Interviewer: A tryptophan sits on a helix at this site on our target, a bacterial HNH nuclease domain-containing protein.

The target sequence is: MIPVLSQPEPIDFSHRVRNAGQKFLEHTPRPTTKQWIRKEFWRKVLPDMRSAYNQVCAYCAQWIPHGTGNHSIDHFIPRAAQPALAYEWSNYRYVSSRFNSRKGLSTILDPFTLQHGAFVLDFSSFLIKANPDLAVEQKSLVWNTIDILKLNTDDDLVIERQTWTDDYLAGHITFQFLKKMAPFIAFELHRQGRLLES

The starting minibinder is: SDDDADMKGFSPEGKKKKRKFKRWLLAMKVTLERYEELATTDEQKEHAKSYKENTEKYEEMIKKLDPKSKQDFKDIEDLGKEIFATISR

In silico complex, binder last:
């Protein structure tokens, strides 16, 4: 995970999402899972989210393929906790759908307020670690985020970090391409002085 | 070469599974290091001790993995999933 600059709300967001959502919540202030069905108005702005965040997942910091990837909107504050935020652009994160179920109702670090260097990559194992220079409380928050999102226990994520890194180091892709497709890995290669000489 | 010797006698699918189990082991060792570093309460220390014992059992099972035993592959995978399920506790 790396910092993500929050993007501006679409001009027509109130018309497309907020107004309908607020009207629903006036009659159903704390919806059940069944009651949310057909009230998922945020789905209308999924293309806007994808464009605004350059198709990069906010949680794993990797590009999501259009045809073979499952992208979604995560409600950073869960709908069950604050139903009104289900219809607020500021509460949305553009993510691979695998992270929605993993996060659930848990609290994780927010990519929108994250500082660089909190998460570090070990290039010998491709495991993510809390930066050892963080205060103990901050390290715990980073480790909890790694655990909840399964950033080290999802073997596909570990292999994918290795593959991106190996393809760059083998010269198959440029650094600028890696930065577009896997910005966390690109940031960590630069920070650790592992860039190829150009 | 050490990786090739370690994979001797395994089918292509068996090699994939064994490599997955070894990556899981590395993830468990990172988690264990964190638990031992951050544990302060008796409950946290007991959890770290239990997690360490399970990680060592998992590592031993990988070392003794019979390339032809479907049961060995199942037992290792089941223990690995059980160990990962305890991380958020």
């Amino acid at each position: 995970m790396i910092p993500v600059l929050s993007q501006p709300e679409p001009i027509d967001f109130s018309h497309r999402v907020r107004n309908a959502g607020q009207k629903f919540l006036e009659h159903t202030p704390r919806p059940t899972t069944k009651q949310w069905i057909r009230k998922e108005f945020w789905r209308k702005v999924l293309p806007d989210m994808r464009s605004a965040y350059n198709q990069v997942c906010a949680y794993c910091a990797q590009w999501i393929p259009h045809g073979t990837g499952n992208h979604s909107i995560d409600h950073f504050i869960p709908r069950a906790a604050q139903p009104a935020l289900a219809y607020e652009w500021s509460n949305y994160r553009y993510v691979s759908s695998r992270f929605n179920s993993r996060k659930g109702l848990s609290t994780i670090l927010d990519p929108f307020t994250l500082q660089h260097g909190a998460f570090v990559l070990d290039f010998s194992s491709f495991l993510i670690k809390a930066n050892p220079d963080l205060a103990v409380e901050q390290k715990s928050l980073v480790w909890n985020t790694i655990d909840i999102l399964k950033l080290n226990t999802d073997d596909d994520l570990v292999i994918e970090r290795q593959t991106w890194t190996d393809d760059y180091l083998a010269g198959h892709i440029t650094f600028q391409f890696l930065k577009k497709m896997a910005p966390f890995i690109a940031f960590e290669l630069h920070r650790q002085g592992r860039l190829l000489e150009s | 070469s050490d990786d090739d010797a370690d994979m001797k006698g395994f089918s292509p699918e068996g090699k994939k599974k064994k490599r997955k189990f070894k990556r899981w082991l590395l993830a468990m060792k990172v988690t264990l290091e964190r638990y031992e570093e951050l544990a302060t309460t008796d409950e946290q220390k007991e959890h770290a001790k239990s997690y360490k014992e399970n990680t060592e059992k998992y590592e031993e099972m990988i070392k003794k993995l019979d390339p032809k035993s479907k049961q060995d592959f199942k037992d290792i995978e089941d223990l690995g999933k059980e160990i990962f399920a305890t991380i958020s506790r």

How do they meet?

Designer: Every structure and binding effect here is a computed prediction, not a measurement. The binder has 89 residues, so higher numbers belong to the target. Its second helix lays Val30 and Arg34 against that tryptophan, Trp143, while Arg23, Arg34 and Glu37 form salt bridges with Asp155, Asp147 and Lys139, respectively. Each variant changes the best binder so far, the parent.

Interviewer: Do alanine 27 to tyrosine, valine 30 to aspartate and arginine 34 to phenylalanine make the binder less effective?

Designer: No, it is predicted to be far more effective, and becomes the parent. Ala27 touches only the target's Asn152, whereas Tyr27 also reaches Trp143, Ile146 and Thr153. Asp30 gives up Leu127 but forms a salt bridge with Lys129. Phe34 trades the Asp147 bridge for packing against Val136, Lys139 and Ser140, keeping Trp143. The pose shifts: Arg23 leaves Ile159, Thr31 meets Trp143, and Trp24 hydrogen-bonds to Thr153's backbone. Burying more surface around Trp143 probably helps, though no single change can take the credit.

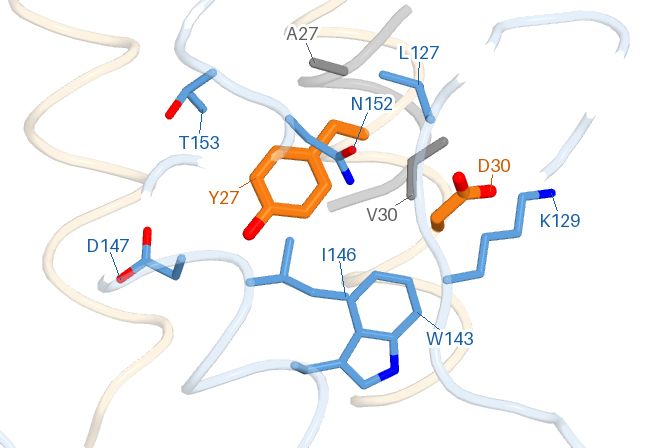
Alanine 27 to tyrosine and valine 30 to aspartate, old side chains gray and new orange, with target residues including Lys129 and Trp143 in blue. The close-ups each come from a single predicted structure, whose polar contacts are dashed; the text counts only contacts that most of the models share.

Interviewer: Does the variant with leucine 26 to isoleucine and serine 88 to proline outperform the parent?

Designer: Yes, in predicted binding it does, and both changes carry forward. Ile26 settles against the target's Leu127, which leucine only grazes. Pro88 loses serine's hydrogen bond to Asp147 and contact with Ile148, but neighbouring Arg89 takes over both partners, forming a salt bridge to the aspartate. Proline may steady that loop.

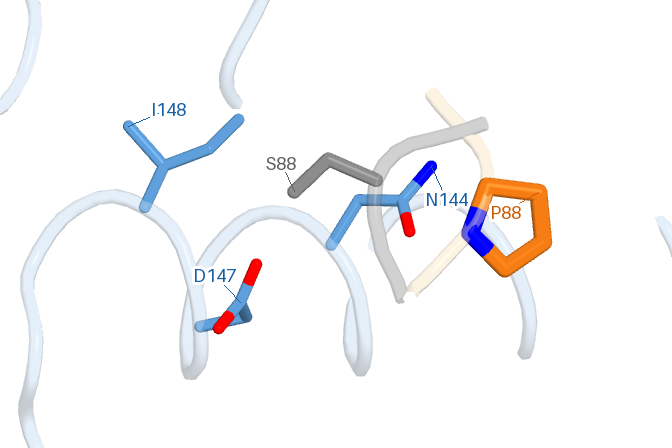
Serine 88 to proline, beside target Asn144, Asp147 and Ile148.

Interviewer: Characterise the outcome of lysine 16 to phenylalanine, lysine 20 to phenylalanine and phenylalanine 34 to arginine.

Designer: Greatly impaired binding is predicted, with no reliable pose. In the parent, Lys16 skims the target's Ile159, Lys20 lies against Asp155, and Phe34 covers the helix beside Trp143. Removing a positive charge near the acid and adding one at that packing site may both hurt.

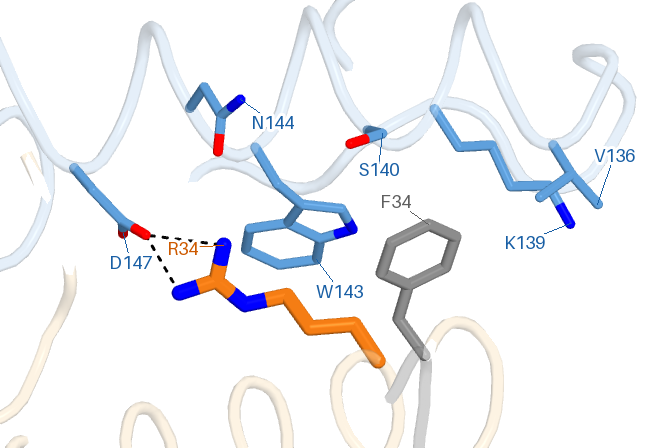
Phenylalanine 34 to arginine, with target Val136, Lys139 and Trp143.

Interviewer: Claim: lysine 20 to isoleucine, arginine 23 to glutamine and phenylalanine 34 to leucine make a better binder. Agree or disagree?

Designer: Disagree; modelled binding is far worse, and the new contacts are uncertain. Both positive side chains beside the target's Asp155 are gone, and leucine, although hydrophobic, may not replace a broad, flat ring.

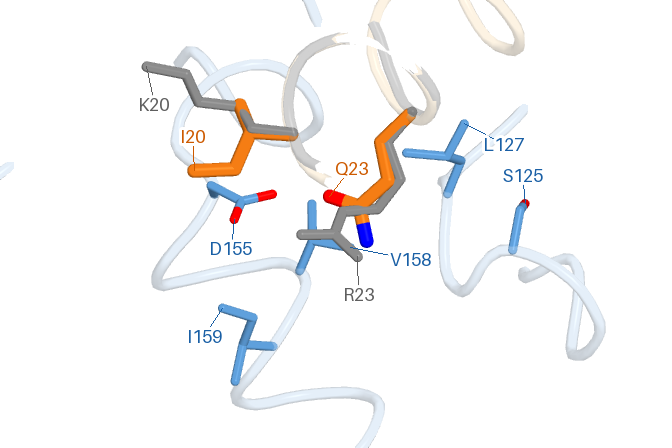
Arginine 23 to glutamine and lysine 20 to isoleucine, overlaid on the parent's pose near target Asp155 and Val158.

Interviewer: Are arginine 23 to methionine, tyrosine 27 to serine and aspartate 30 to leucine likely to strengthen binding?

Designer: No, they are expected to weaken it sharply. No dependable arrangement emerges, but neutral side chains cannot keep the salt bridges to the target's Asp155 and Lys129, and serine is probably too small to fill tyrosine's place.

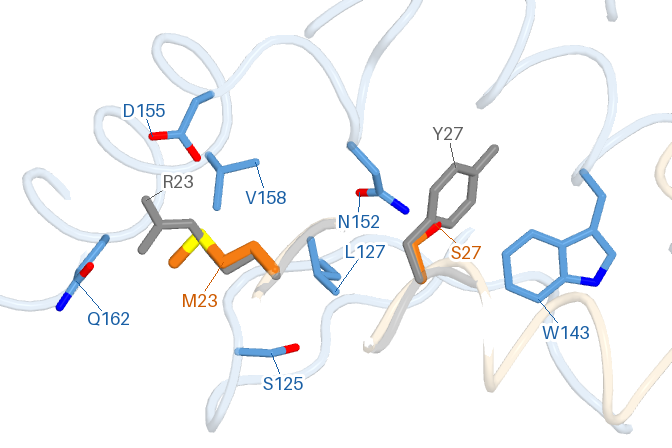
Arginine 23 to methionine and tyrosine 27 to serine, overlaid on the parent's pose near target Trp143 and Asp155.

Interviewer: Do lysine 16 to glutamate, phenylalanine 34 to tyrosine and arginine 89 to lysine make the binder less effective?

Designer: Yes, far less, by prediction. Tyr34 gains a hydrogen bond to the backbone of the target's Ser140 but loses Val136. Lys89 keeps arginine's charge yet drops Asp147 and Ile148, Glu16 has no lasting contact, and Asp30 slips off Trp143. Similar chemistry apparently does not ensure a similar fit.

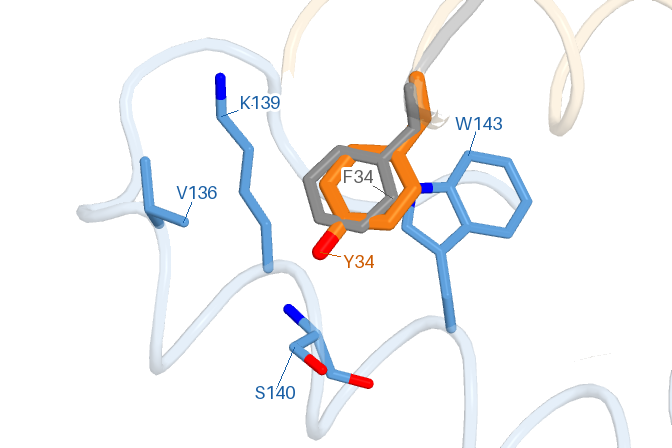
Phenylalanine 34 to tyrosine, with target Val136, Ser140 and Trp143.

Interviewer: Does the variant with phenylalanine 34 to tyrosine and phenylalanine 84 to tyrosine outperform the parent?

Designer: No, it is predicted to underperform badly, and its placement is unresolved. The parent's rings rest against the target's Trp143 helix and Thr153, respectively. Each gains a hydroxyl, which may be costly to bury, though either could be responsible.

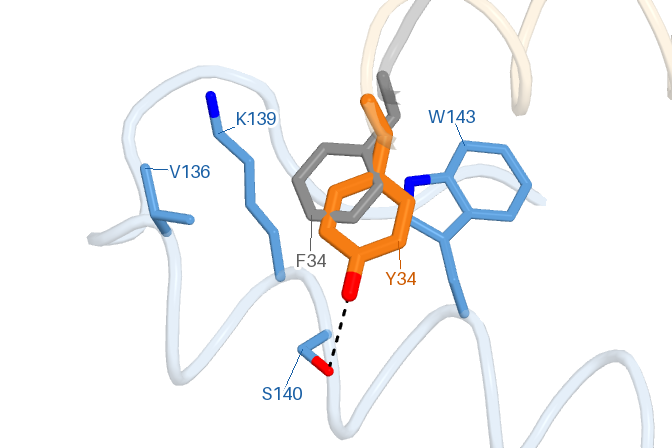
Phenylalanine 34 to tyrosine, beside target Lys139, Ser140 and Trp143.

Interviewer: Characterise the outcome of lysine 20 to arginine with tyrosine 27 to arginine.

Designer: Severely impaired binding in the model, without a trustworthy pose. Position 20 stays positive but changes shape, while position 27 swaps a ring for a flexible, charged chain. That plausibly suits the target's Trp143 and Ile146 poorly, but the two effects are not separated.

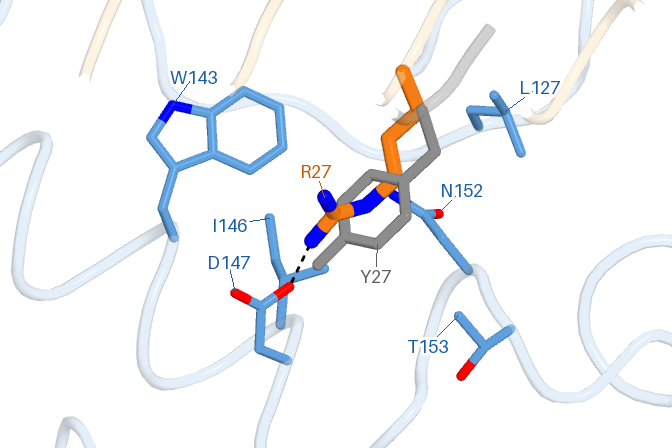
Tyrosine 27 to arginine, with target Trp143, Ile146 and Asn152.

Interviewer: Claim: isoleucine 26 to leucine, tyrosine 27 to valine and proline 88 to alanine improve on the parent. Agree or disagree?

Designer: Disagree; computed binding is much worse, with no clear docking. Valine probably cannot span from the target's Trp143 to Thr153 as tyrosine does. The variant also removes Ile26 and Pro88, which help as a pair.

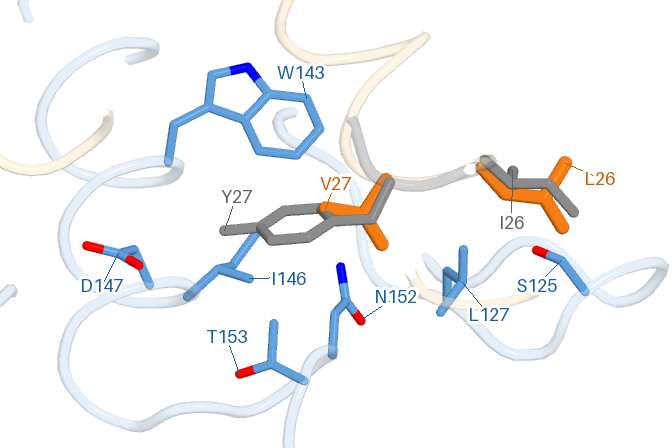
Tyrosine 27 to valine and isoleucine 26 to leucine, overlaid on the parent's pose near target Leu127 and Trp143.

Interviewer: Are lysine 20 to arginine, tyrosine 27 to arginine and aspartate 30 to valine likely to strengthen binding?

Designer: No, a large weakening is predicted, and the pose is again uncertain. Restoring the original valine does not rescue the two arginines. The binder lacks both its ring against Ile146 and its charged partner for Lys129.

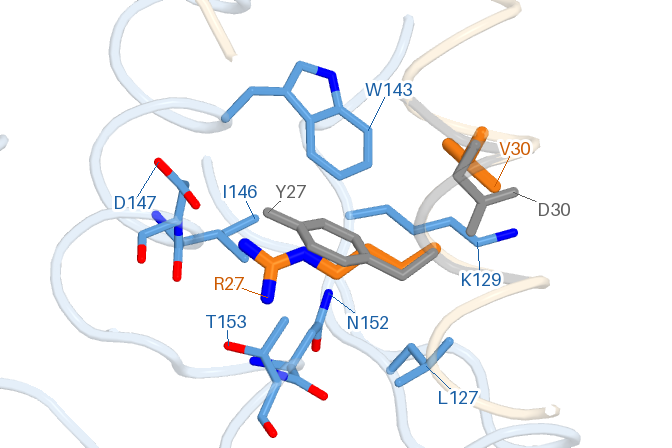
Tyrosine 27 to arginine and aspartate 30 to valine, overlaid on the parent's pose near target Lys129, Trp143 and Ile146.

Interviewer: Do lysine 16 to arginine, tryptophan 24 to asparagine and methionine 28 to alanine make the binder less effective?

Designer: Yes, much less in the prediction. Trp24 lies against the target's Thr153 and hydrogen-bonds to its backbone, whereas the shorter Asn24 merely brushes Asn152 and Thr153, a plausible cause. Arg16 only grazes Asp155. Position 28 has no steady target contact either way, so any effect there is presumably indirect.

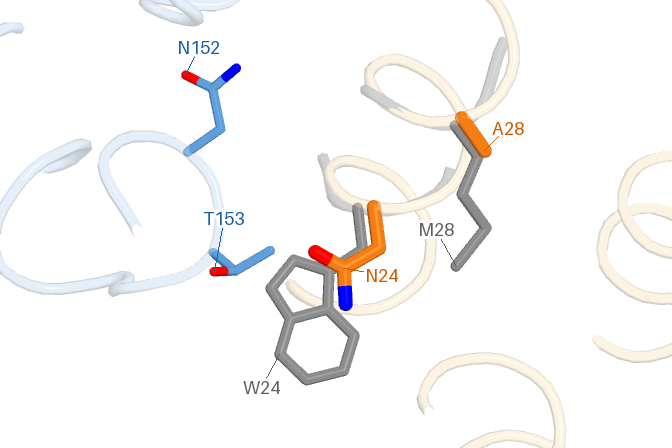
Tryptophan 24 to asparagine and methionine 28 to alanine, with target Asn152 and Thr153.

Interviewer: Does the variant with lysine 20 to asparagine and aspartate 30 to tyrosine outperform the parent?

Designer: No, its predicted binding falls far short. Asn20 adds a hydrogen bond to the target's Asp155, and Tyr30 adds one to Asp122 while reaching Leu127. But the Lys129 salt bridge disappears, as does Arg23's bridge to Asp155. The new contacts seem a poor exchange for those charge pairs.

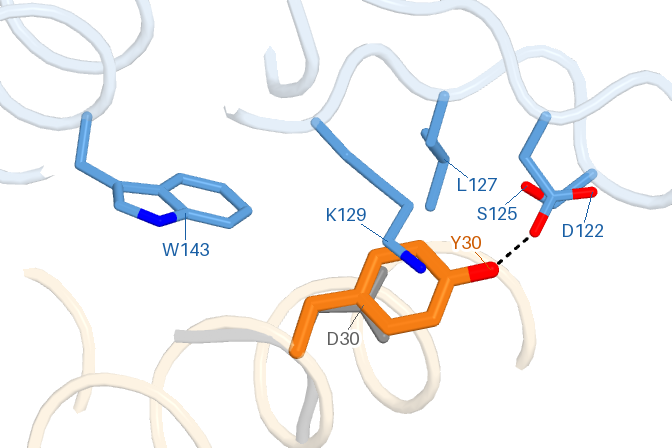
Aspartate 30 to tyrosine, with target Asp122, Leu127 and Lys129.

Interviewer: Characterise the outcome of lysine 20 to tyrosine with phenylalanine 34 to glutamine.

Designer: Heavily impaired binding is expected, and the binder cannot be placed with confidence. Polar glutamine is probably a poor substitute for a ring between the target's Val136 and Trp143, and tyrosine offers Asp155 no positive charge.

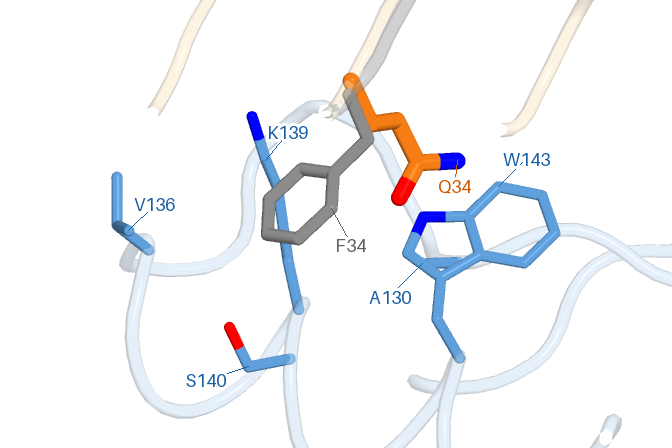
Phenylalanine 34 to glutamine, overlaid on the parent's pose near target Val136 and Trp143.

Interviewer: Claim: aspartate 30 to phenylalanine, phenylalanine 84 to leucine and proline 88 to leucine make a better binder. Agree or disagree?

Designer: Disagree; it is modelled to bind far worse. Phe30 gains the target's Asp122 and Leu127 but cannot bridge to Lys129. Leu88 meets Asp147 and Ile148 while Arg89 loses both. Leu84 hardly reaches Thr153, and Trp24's hydrogen bond there goes too. Added bulk appears to cost specific polar pairings.

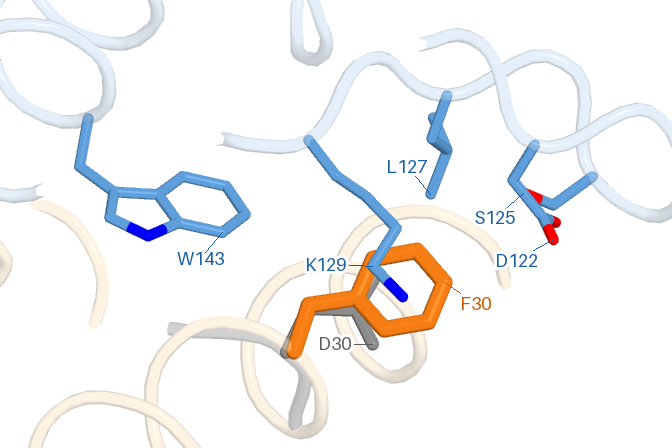
Aspartate 30 to phenylalanine, with target Asp122, Lys129 and Trp143.

Interviewer: Are lysine 16 to arginine and threonine 40 to aspartate likely to strengthen binding?

Designer: No, the prediction is about neutral, so the parent stays. Lys16 only skims the target's Ile159, and Arg16, Thr40 and Asp40 make no persistent contact. This suggests that the earlier loss involving Arg16 owes more to changing Trp24 or Met28.

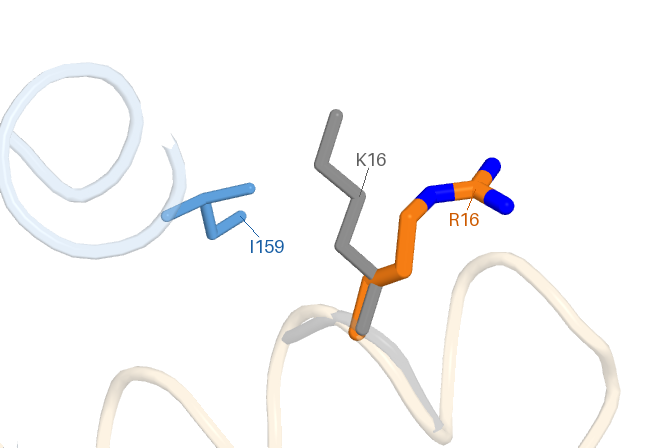
Lysine 16 to arginine, with target Ile159.

Interviewer: Do lysine 20 to arginine, leucine 38 to alanine and proline 88 to lysine make the binder less effective?

Designer: Yes, computed binding drops steeply. Arg20 still lies against the target's Asp155, while Ala38 and Lys88 lose only faint contacts with Ser140 and Asn144. The contacts do not explain so large a fall.

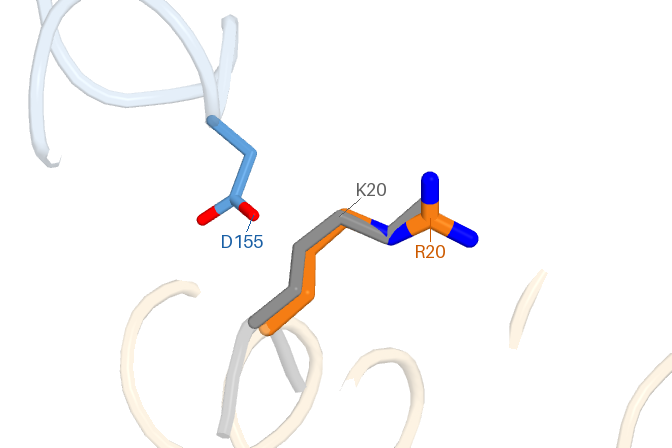
Lysine 20 to arginine, with target Asp155.

Interviewer: Does the variant with tyrosine 27 to threonine, aspartate 30 to tryptophan and phenylalanine 34 to tyrosine outperform the parent?

Designer: No, it underperforms greatly in the model and finds no convincing pose. All three parent residues touch the target's Trp143. Shrinking one and enlarging the others may spoil that fit, besides removing the Lys129 salt bridge.

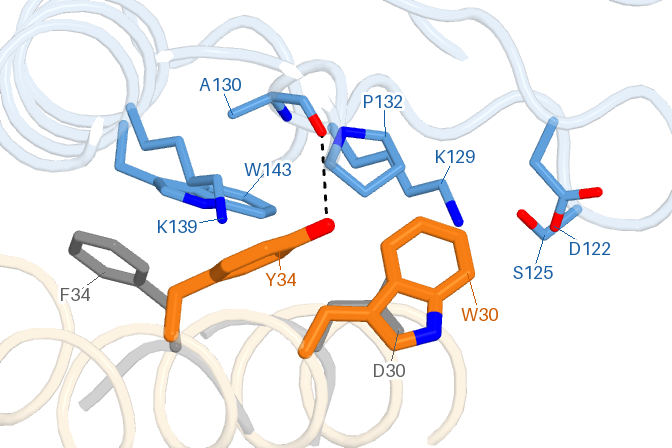
Phenylalanine 34 to tyrosine and aspartate 30 to tryptophan, with target Lys129, Lys139 and Trp143.

Interviewer: Characterise the outcome of arginine 23 to lysine, tyrosine 27 to phenylalanine and glutamate 37 to arginine.

Designer: Strongly impaired binding is predicted, with the geometry left uncertain. Glu37 pairs with the target's Lys139, so arginine may turn attraction into repulsion. Lysine's shorter reach toward Asp155 and the missing hydroxyl at position 27 could also matter.

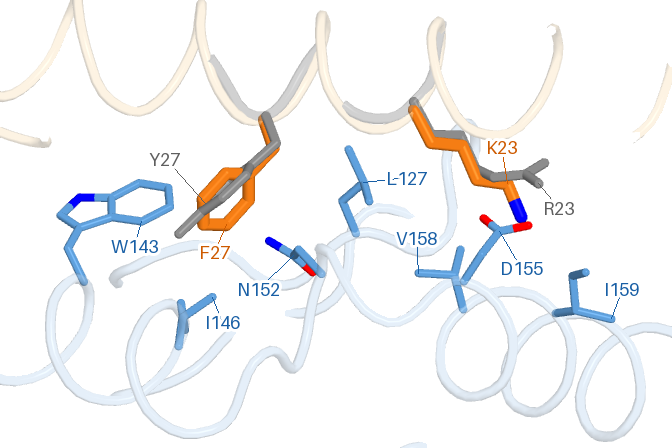
Tyrosine 27 to phenylalanine and arginine 23 to lysine, overlaid on the parent's pose near target Trp143, Asn152 and Asp155.

Interviewer: Which design is best overall?

Designer: The one carrying Ile26, Tyr27, Asp30, Phe34 and Pro88. It is predicted to bind far better than the start, with a confidently modelled interface.

Its sequence is: SDDDADMKGFSPEGKKKKRKFKRWLIYMKDTLEFYEELATTDEQKEHAKSYKENTEKYEEMIKKLDPKSKQDFKDIEDLGKEIFATIPR

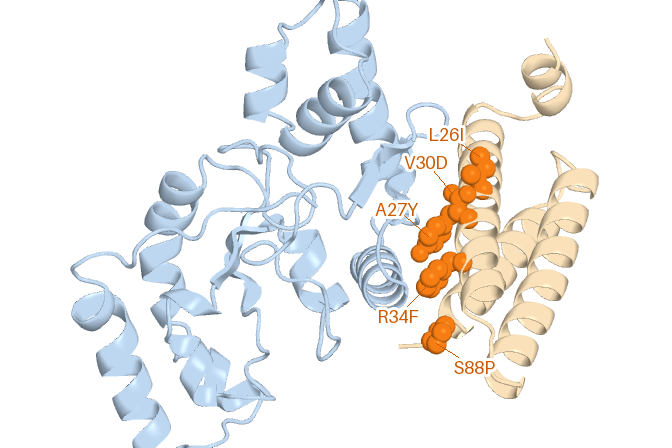
The final complex, target pale blue and binder pale orange, with side chains that differ from the start as orange spheres.

Interviewer: What does this target want from a binder?

Designer: The predictions favor a helix that sets Tyr27 and Phe34 around the target's Trp143, supported by Thr31, with Ile26 against Leu127 and Trp24 bonding to Thr153's backbone. Phe84 also covers Thr153. Around this core they favor complementary charges: binder Lys20 and Arg23 by Asp155, Asp30 by Lys129, Glu37 by Lys139, and Arg89, following Pro88, by Asp147.

Because the changes come in groups, each position's preference is an inference. Still, the predictions argue against shrinking the aromatic residues, putting a charge at 27 or a polar group at 34, and trading salt bridges for bulk.